# Reading a minibinder's interface with a transporter-associated domain

The starting design is an 87-residue helical minibinder, which meets its target mainly through helices 1 and 3. That target is a transporter-associated domain-containing protein from Alphaproteobacteria.

Target sequence: MARPLFAICPAVAAVKRDDGSYLISGWMPAAEFADLLKVPLPPSRQYQTMAGFLLQQFGAIPNVGDRIDAHGWRFEILDLDGRRIDKVLATPAPEPG

Starting design: MKSLRERFKEMAEIIEEFGTKEMTEETREEFKERLGNIFEDLPVEELEEARLFMELLKEEYSGSKTIKEIMEEYIMKLLEERLKENQ

Folding the sequences together gives this model.
Amino acid sequence: MARPLFAICPAVAAVKRDDGSYLISGWMPAAEFADLLKVPLPPSRQYQTMAGFLLQQFGAIPNVGDRIDAHGWRFEILDLDGRRIDKVLATPAPEPG
Amino acid sequence: MKSLRERFKEMAEIIEEFGTKEMTEETREEFKERLGNIFEDLPVEELEEARLFMELLKEEYSGSKTIKEIMEEYIMKLLEERLKENQ
């Protein structure tokens, strides 16, 4: 019988998938995803969350399916809540040939 | 003609520059002028996207309260007023 990892689980900010990618919620705090992904973020950053980080990377409101490479990761927009980035797939950036 | 992406990149650079300055009345007016110049020739068809993107950036901004107030009280209002004028 499968046991729940946590009995009453609020929304989980990140889930590691079997292939080594992460499914990350847009609201995940910047310090937390930086630690999770080993991404160096500047201390004077102008954003607080994964969504804010990606807004600055894109420089526009992205569409589902848009991707951007940063810090050794490829971030893909999986879902928007209105115009907010809601779910993101982080995959280790592909190696050149 | 500058894209919206280029305009918001310039805005981020200006915010970083002014985030290291003492925000006197003179510096605040210079900051407002620099920001207003970014959007003065924004095409009408891009105004609503600019307003929406600016709103998201404002919500994420965690630096100086003076800068956040200027984003809200000056830039957001400038964009909203231009949207009303082009109804």

On binder helix 1, Arg5 hydrogen-bonds to the backbone of target Phe58, while Ala12 and Ile15 meet target Gln46. On helix 3, Phe53 and Leu56 cover a nonpolar patch around target Leu55 and Ile61, Glu59 pairs with target Arg84, and Glu60 hydrogen-bonds to target Gln48 and Thr49. Binder Tyr61 and Ser62 follow in a loop.

All structures and binding effects here come from computation, not experiment. Every swap is made in the binder, starting from the best version so far, the working design.

## Trial 1

Q: Is the variant with Tyr61 to Phe and Tyr74 to Ile predicted to bind worse?

A: Yes, far worse. Tyr61 rests against target Gln46, whereas Tyr74, on helix 4, has no steady target contact. The variant cannot be placed reliably, and either swap could be responsible.

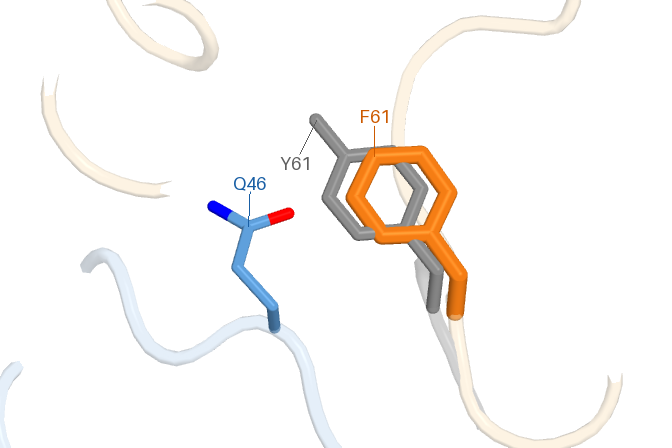
Tyr61 to Phe beside target Gln46, with the old side chain gray, the new one orange and the target blue. The close-ups each come from a single predicted structure, whose polar contacts are dashed; the description keeps to bonds found in a majority of the models.

## Trial 2

Q: Do Tyr61 to Phe and Gly63 to Ala improve the modelled fit?

A: No, predicted binding worsens, and the pose is uncertain. Phe lacks tyrosine's hydroxyl, while Ala may restrict the loop at Gly63, which has no lasting target contact. Their effects cannot be separated.

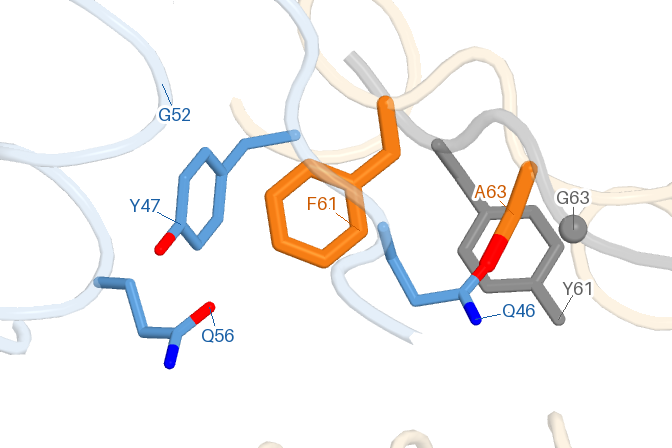
Tyr61 to Phe and Gly63 to Ala, with target Gln46, Tyr47, Gly52 and Gln56.

## Trial 3

Q: A colleague expects Ala12 to Lys to weaken binding. Do the predictions agree?

A: No, they favor it. Position 12 keeps its backbone hydrogen bond to target Gln46, and the longer side chain now lies against target Gln56. That extra reach probably explains the gain. Lys12 joins the working design.

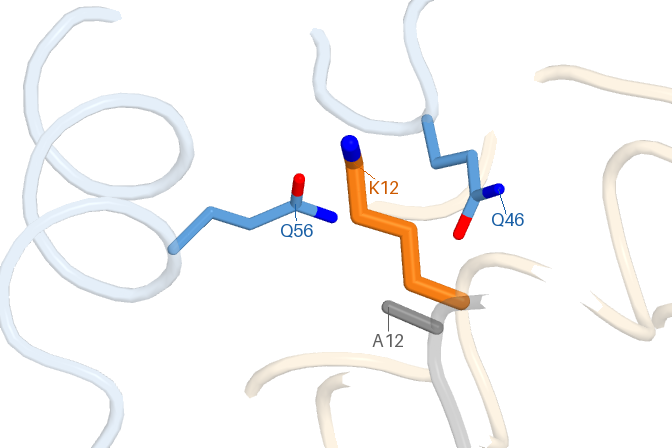
Ala12 to Lys, with target Gln46 and Gln56.

## Trial 4

Q: Should we expect Glu59 to Asp to bind worse?

A: No, predicted binding is about equal. The shorter acid still forms the salt bridge with target Arg84, suggesting some tolerance for length here. Glu59 stays.

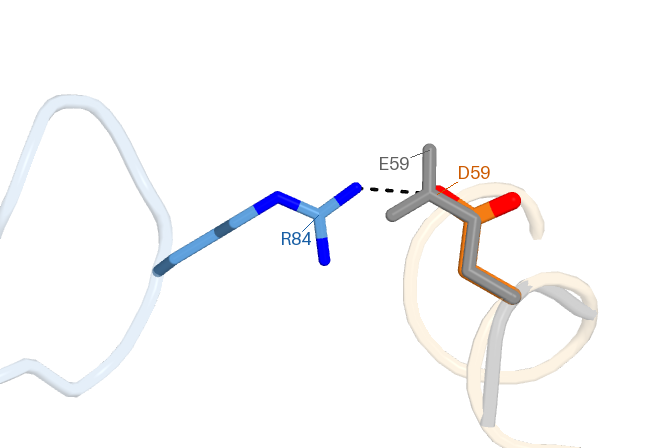
Glu59 to Asp beside target Arg84.

## Trial 5

Q: Does Tyr61 to Gln make a better match for the target?

A: No, computed binding is far worse, with no dependable pose. Glutamine can form hydrogen bonds, but it lacks the broad ring that may let Tyr61 settle against target Gln46.

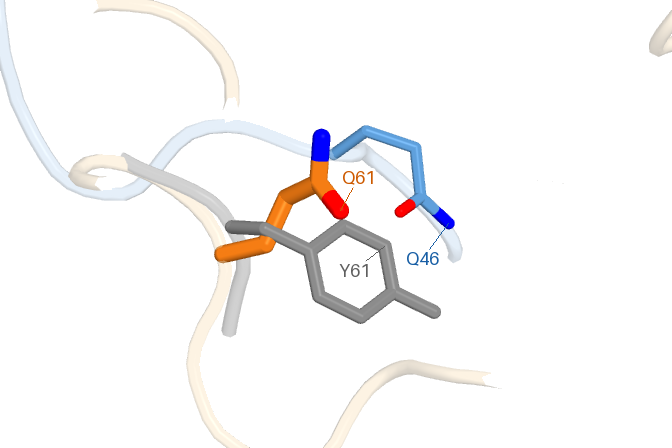
Tyr61 to Gln beside target Gln46.

## Trial 6

Q: Suppose someone claims that Tyr61 to Phe with Ser62 to Asp binds more poorly. Does the model agree?

A: Yes, it predicts weaker binding. Phe61 still touches target Gln46, and Asp62, like the serine, touches target Gln48, so the contacts leave the loss unexplained. Every variant with Phe61 so far has lost ground, but each carries a second swap.

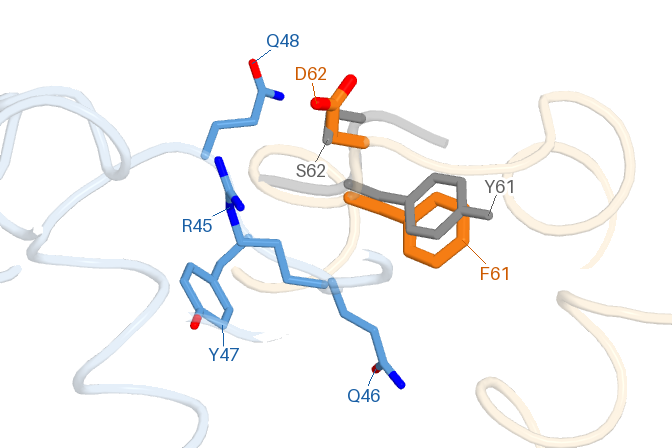
Ser62 to Asp and Tyr61 to Phe, with target Arg45, Gln46, Tyr47 and Gln48.

## Trial 7

Q: Will Phe53 to Tyr lower the predicted affinity?

A: No, it raises it. The ring still covers target Leu55, Gly59, Ala60 and Ile61, and Tyr53 adds a hydrogen bond to the Leu55 backbone. Gaining that bond without giving up packing is the likely benefit. Tyr53 is carried forward.

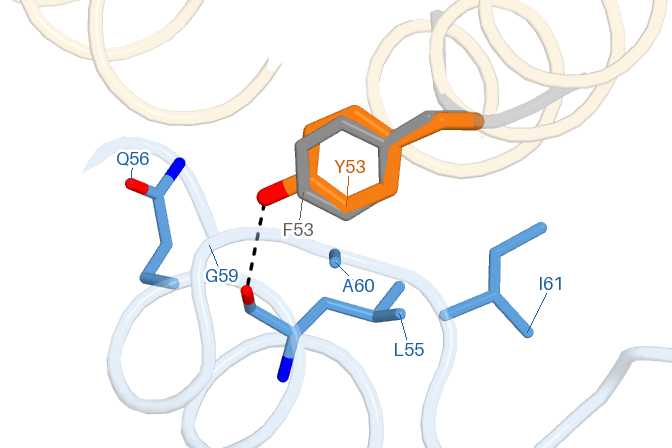
Phe53 to Tyr, with target Leu55, Gln56, Gly59, Ala60 and Ile61.

## Trial 8

Q: Do Glu49 to Tyr and Tyr53 to Ser improve complementarity?

A: No, predicted binding falls sharply, and no trustworthy pose emerges. In the working design, Glu49 on helix 3 forms a salt bridge with target Arg83. Tyrosine removes that charge, and serine is probably too small to cover the patch beneath position 53. Either change could be costly.

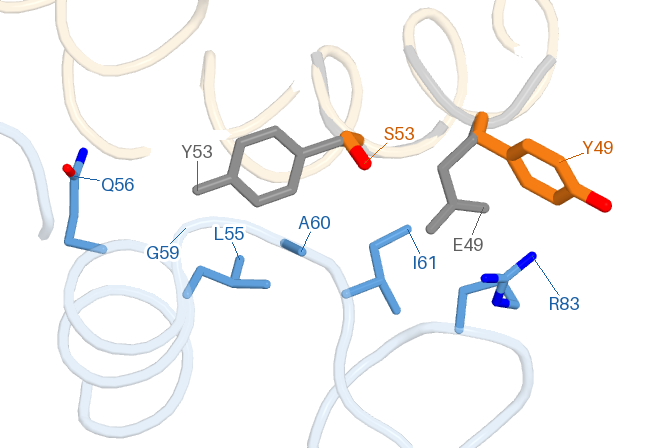
Tyr53 to Ser and Glu49 to Tyr, overlaid on the earlier design's pose, with target Leu55, Gln56, Gly59, Ala60, Ile61 and Arg83.

## Trial 9

Q: My colleague suspects that Glu59 to Phe binds less well. Is that the prediction?

A: Yes, by a wide margin, and the binder's placement becomes uncertain. Phenylalanine cannot form a salt bridge with target Arg84. Since Asp is tolerated, negative charge seems to be what this position needs.

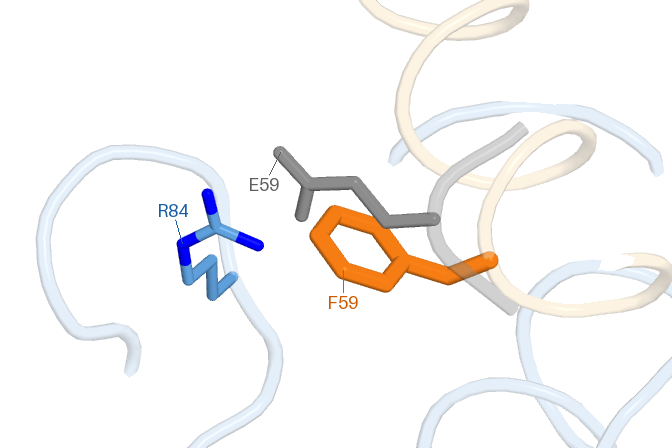
Glu59 to Phe, overlaid on the earlier design's pose, with target Arg84.

## Trial 10

Q: Is Phe8 to Leu expected to weaken binding?

A: Yes, greatly. Phe8, on helix 1, has no steady target contact. Leu8 only grazes target Gly59, and binder Arg5 loses its contact with that glycine. These small changes hardly explain the loss; perhaps the ring helps hold helix 1 in position.

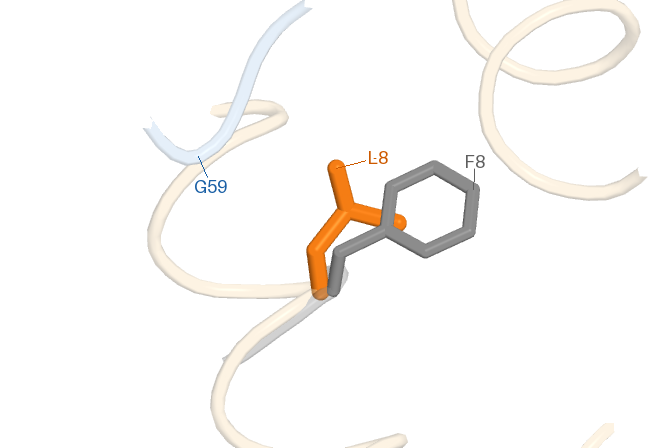
Phe8 to Leu near target Gly59.

## Trial 11

Q: Does Glu49 to Asp give a better fit?

A: No, modelled binding is far worse, with no reliable pose. Aspartate keeps the charge but is one carbon shorter, and may struggle to reach target Arg83. Notice that the same shortening is tolerated at binder position 59.

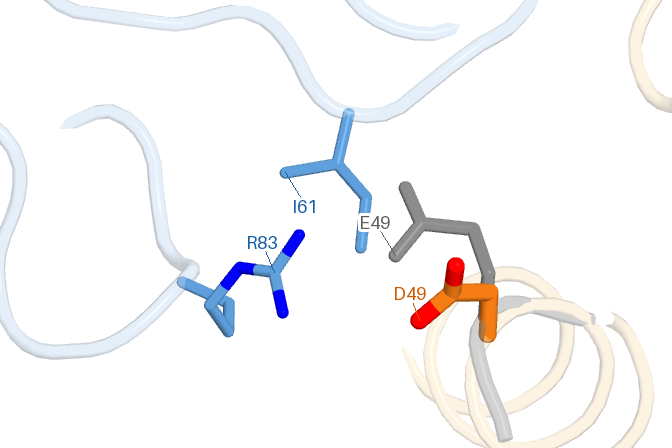
Glu49 to Asp, overlaid on the earlier design's pose, with target Ile61 and Arg83.

## Trial 12

Q: A colleague thinks Ile15 to Glu with Glu60 to Pro binds more poorly. What is your view?

A: The predictions agree: it is far worse, and its position is unresolved. Ile15 sits against target Gln46. Glu60 lies against target Tyr47, Thr49 and Gly52 and hydrogen-bonds to Gln48 and Thr49. Proline cannot reproduce that network and may distort helix 3, though the new charge at position 15 could also contribute.

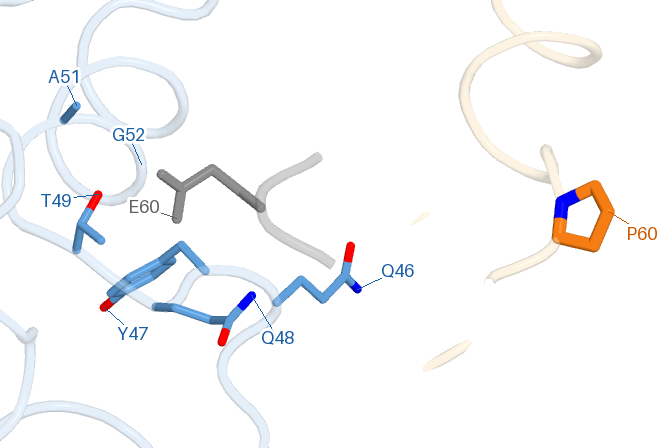
Glu60 to Pro, overlaid on the earlier design's pose, with target Gln46, Tyr47, Gln48, Thr49, Ala51 and Gly52.

## Trial 13

Q: Is Tyr61 to Arg going to bind worse in the model?

A: Yes, much worse, with no convincing pose. As with glutamine, a flexible polar chain seems a poor substitute for the ring against target Gln46.

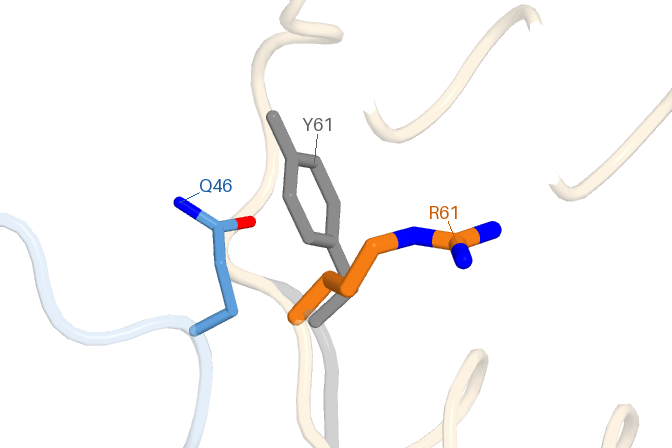
Tyr61 to Arg beside target Gln46.

## Trial 14

Q: Does Arg5 to Gln suit the target's surface better?

A: No, predicted binding worsens. Gln5 keeps the hydrogen bond to the backbone of target Phe58, still touches Gly59, and also rests on Phe58. The contacts do not account for the decline, although arginine's charge may matter.

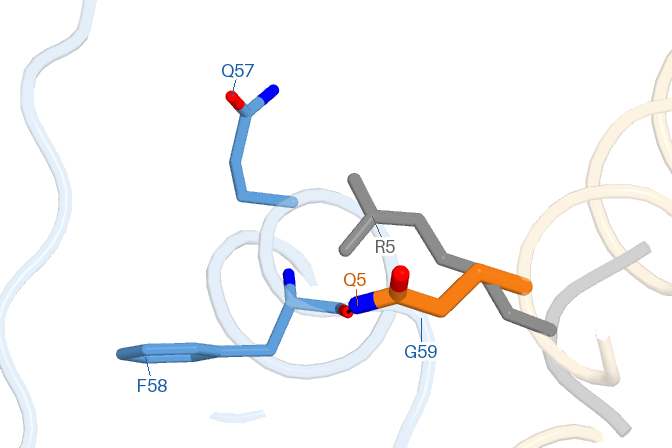
Arg5 to Gln, with target Gln57, Phe58 and Gly59.

## Trial 15

Q: Would a colleague be justified in expecting weaker binding from Ile15 to Leu?

A: Yes, that is the computed result. Leu15 still meets target Gln46, but binder Arg5 loses contact with target Gly59 while binder Leu57 gains contact with target Gln56. The different branching may shift how the helices sit.

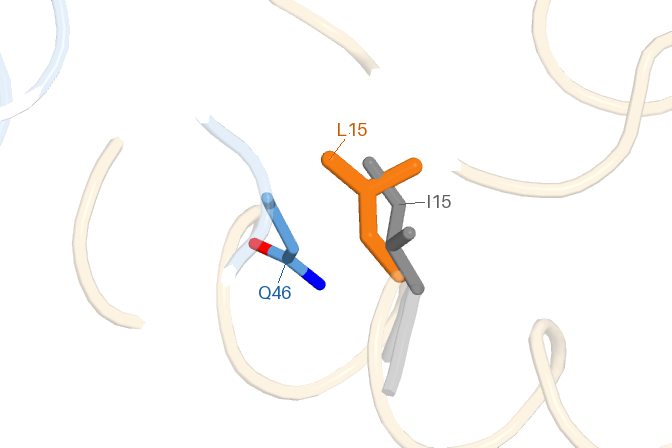
Ile15 to Leu beside target Gln46.

## Trial 16

Q: Are Leu52 to Ile and Tyr53 to Met together predicted to bind worse?

A: No, far better. Ile52 keeps leucine's contact with target Arg83 and also reaches target Ile61. Met53 covers the same target residues as tyrosine, without the hydrogen bond to Leu55, and binder Leu56 stops touching target Arg83. The pair may fit the nonpolar patch more snugly, but neither swap can be credited alone. Both are kept.

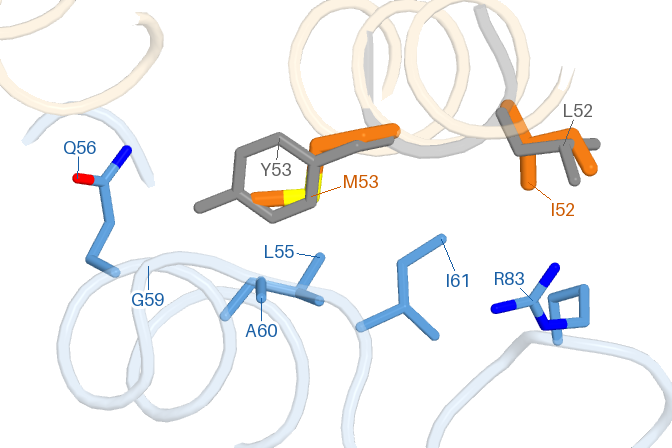
Tyr53 to Met and Leu52 to Ile, with target Leu55, Gln56, Gly59, Ala60, Ile61 and Arg83.

## The resulting design

The best design overall carries Ala12 to Lys, Leu52 to Ile and Phe53 to Met. It is predicted to bind far better than the start, with a confidently modelled interface.

Final design: MKSLRERFKEMKEIIEEFGTKEMTEETREEFKERLGNIFEDLPVEELEEARIMMELLKEEYSGSKTIKEIMEEYIMKLLEERLKENQ

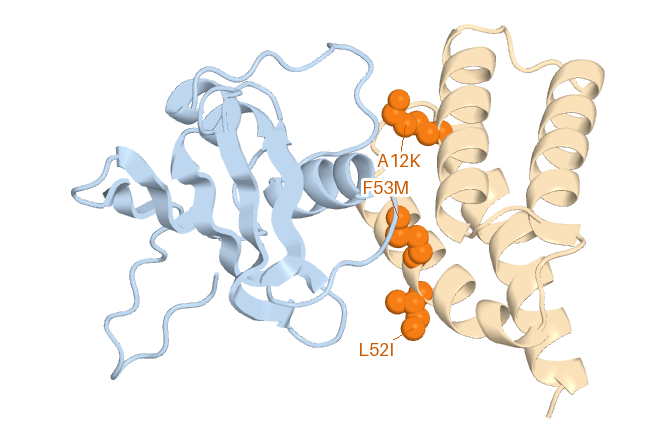
The whole final complex, with the target pale blue, the binder pale orange and side chains that differ from the start as orange spheres.

## What this target wants

The predictions favor substantial nonpolar side chains over the patch around target Leu55 and Ile61, supplied by binder Ile52, Met53, Leu56 and Leu57. Beside it, they favor acids facing the target's arginines: Glu49 for Arg83, and either Glu or Asp at position 59 for Arg84.

Along the target loop from Gln46 to Thr49, the favored design keeps Ile15, Tyr61, Ser62 and the hydrogen-bonding Glu60, though positions 60 and 62 are never tested alone. On helix 1, the predictions prefer Lys12 reaching target Gln56, Arg5 at the backbone of target Phe58, and Phe8 despite its lack of steady contact.

They argue against shortening Glu49, replacing the acid at position 59 with a nonpolar ring, or trading Tyr61 for a flexible polar chain. Even mild-looking swaps, such as leucine at position 8 or 15, carry a predicted cost.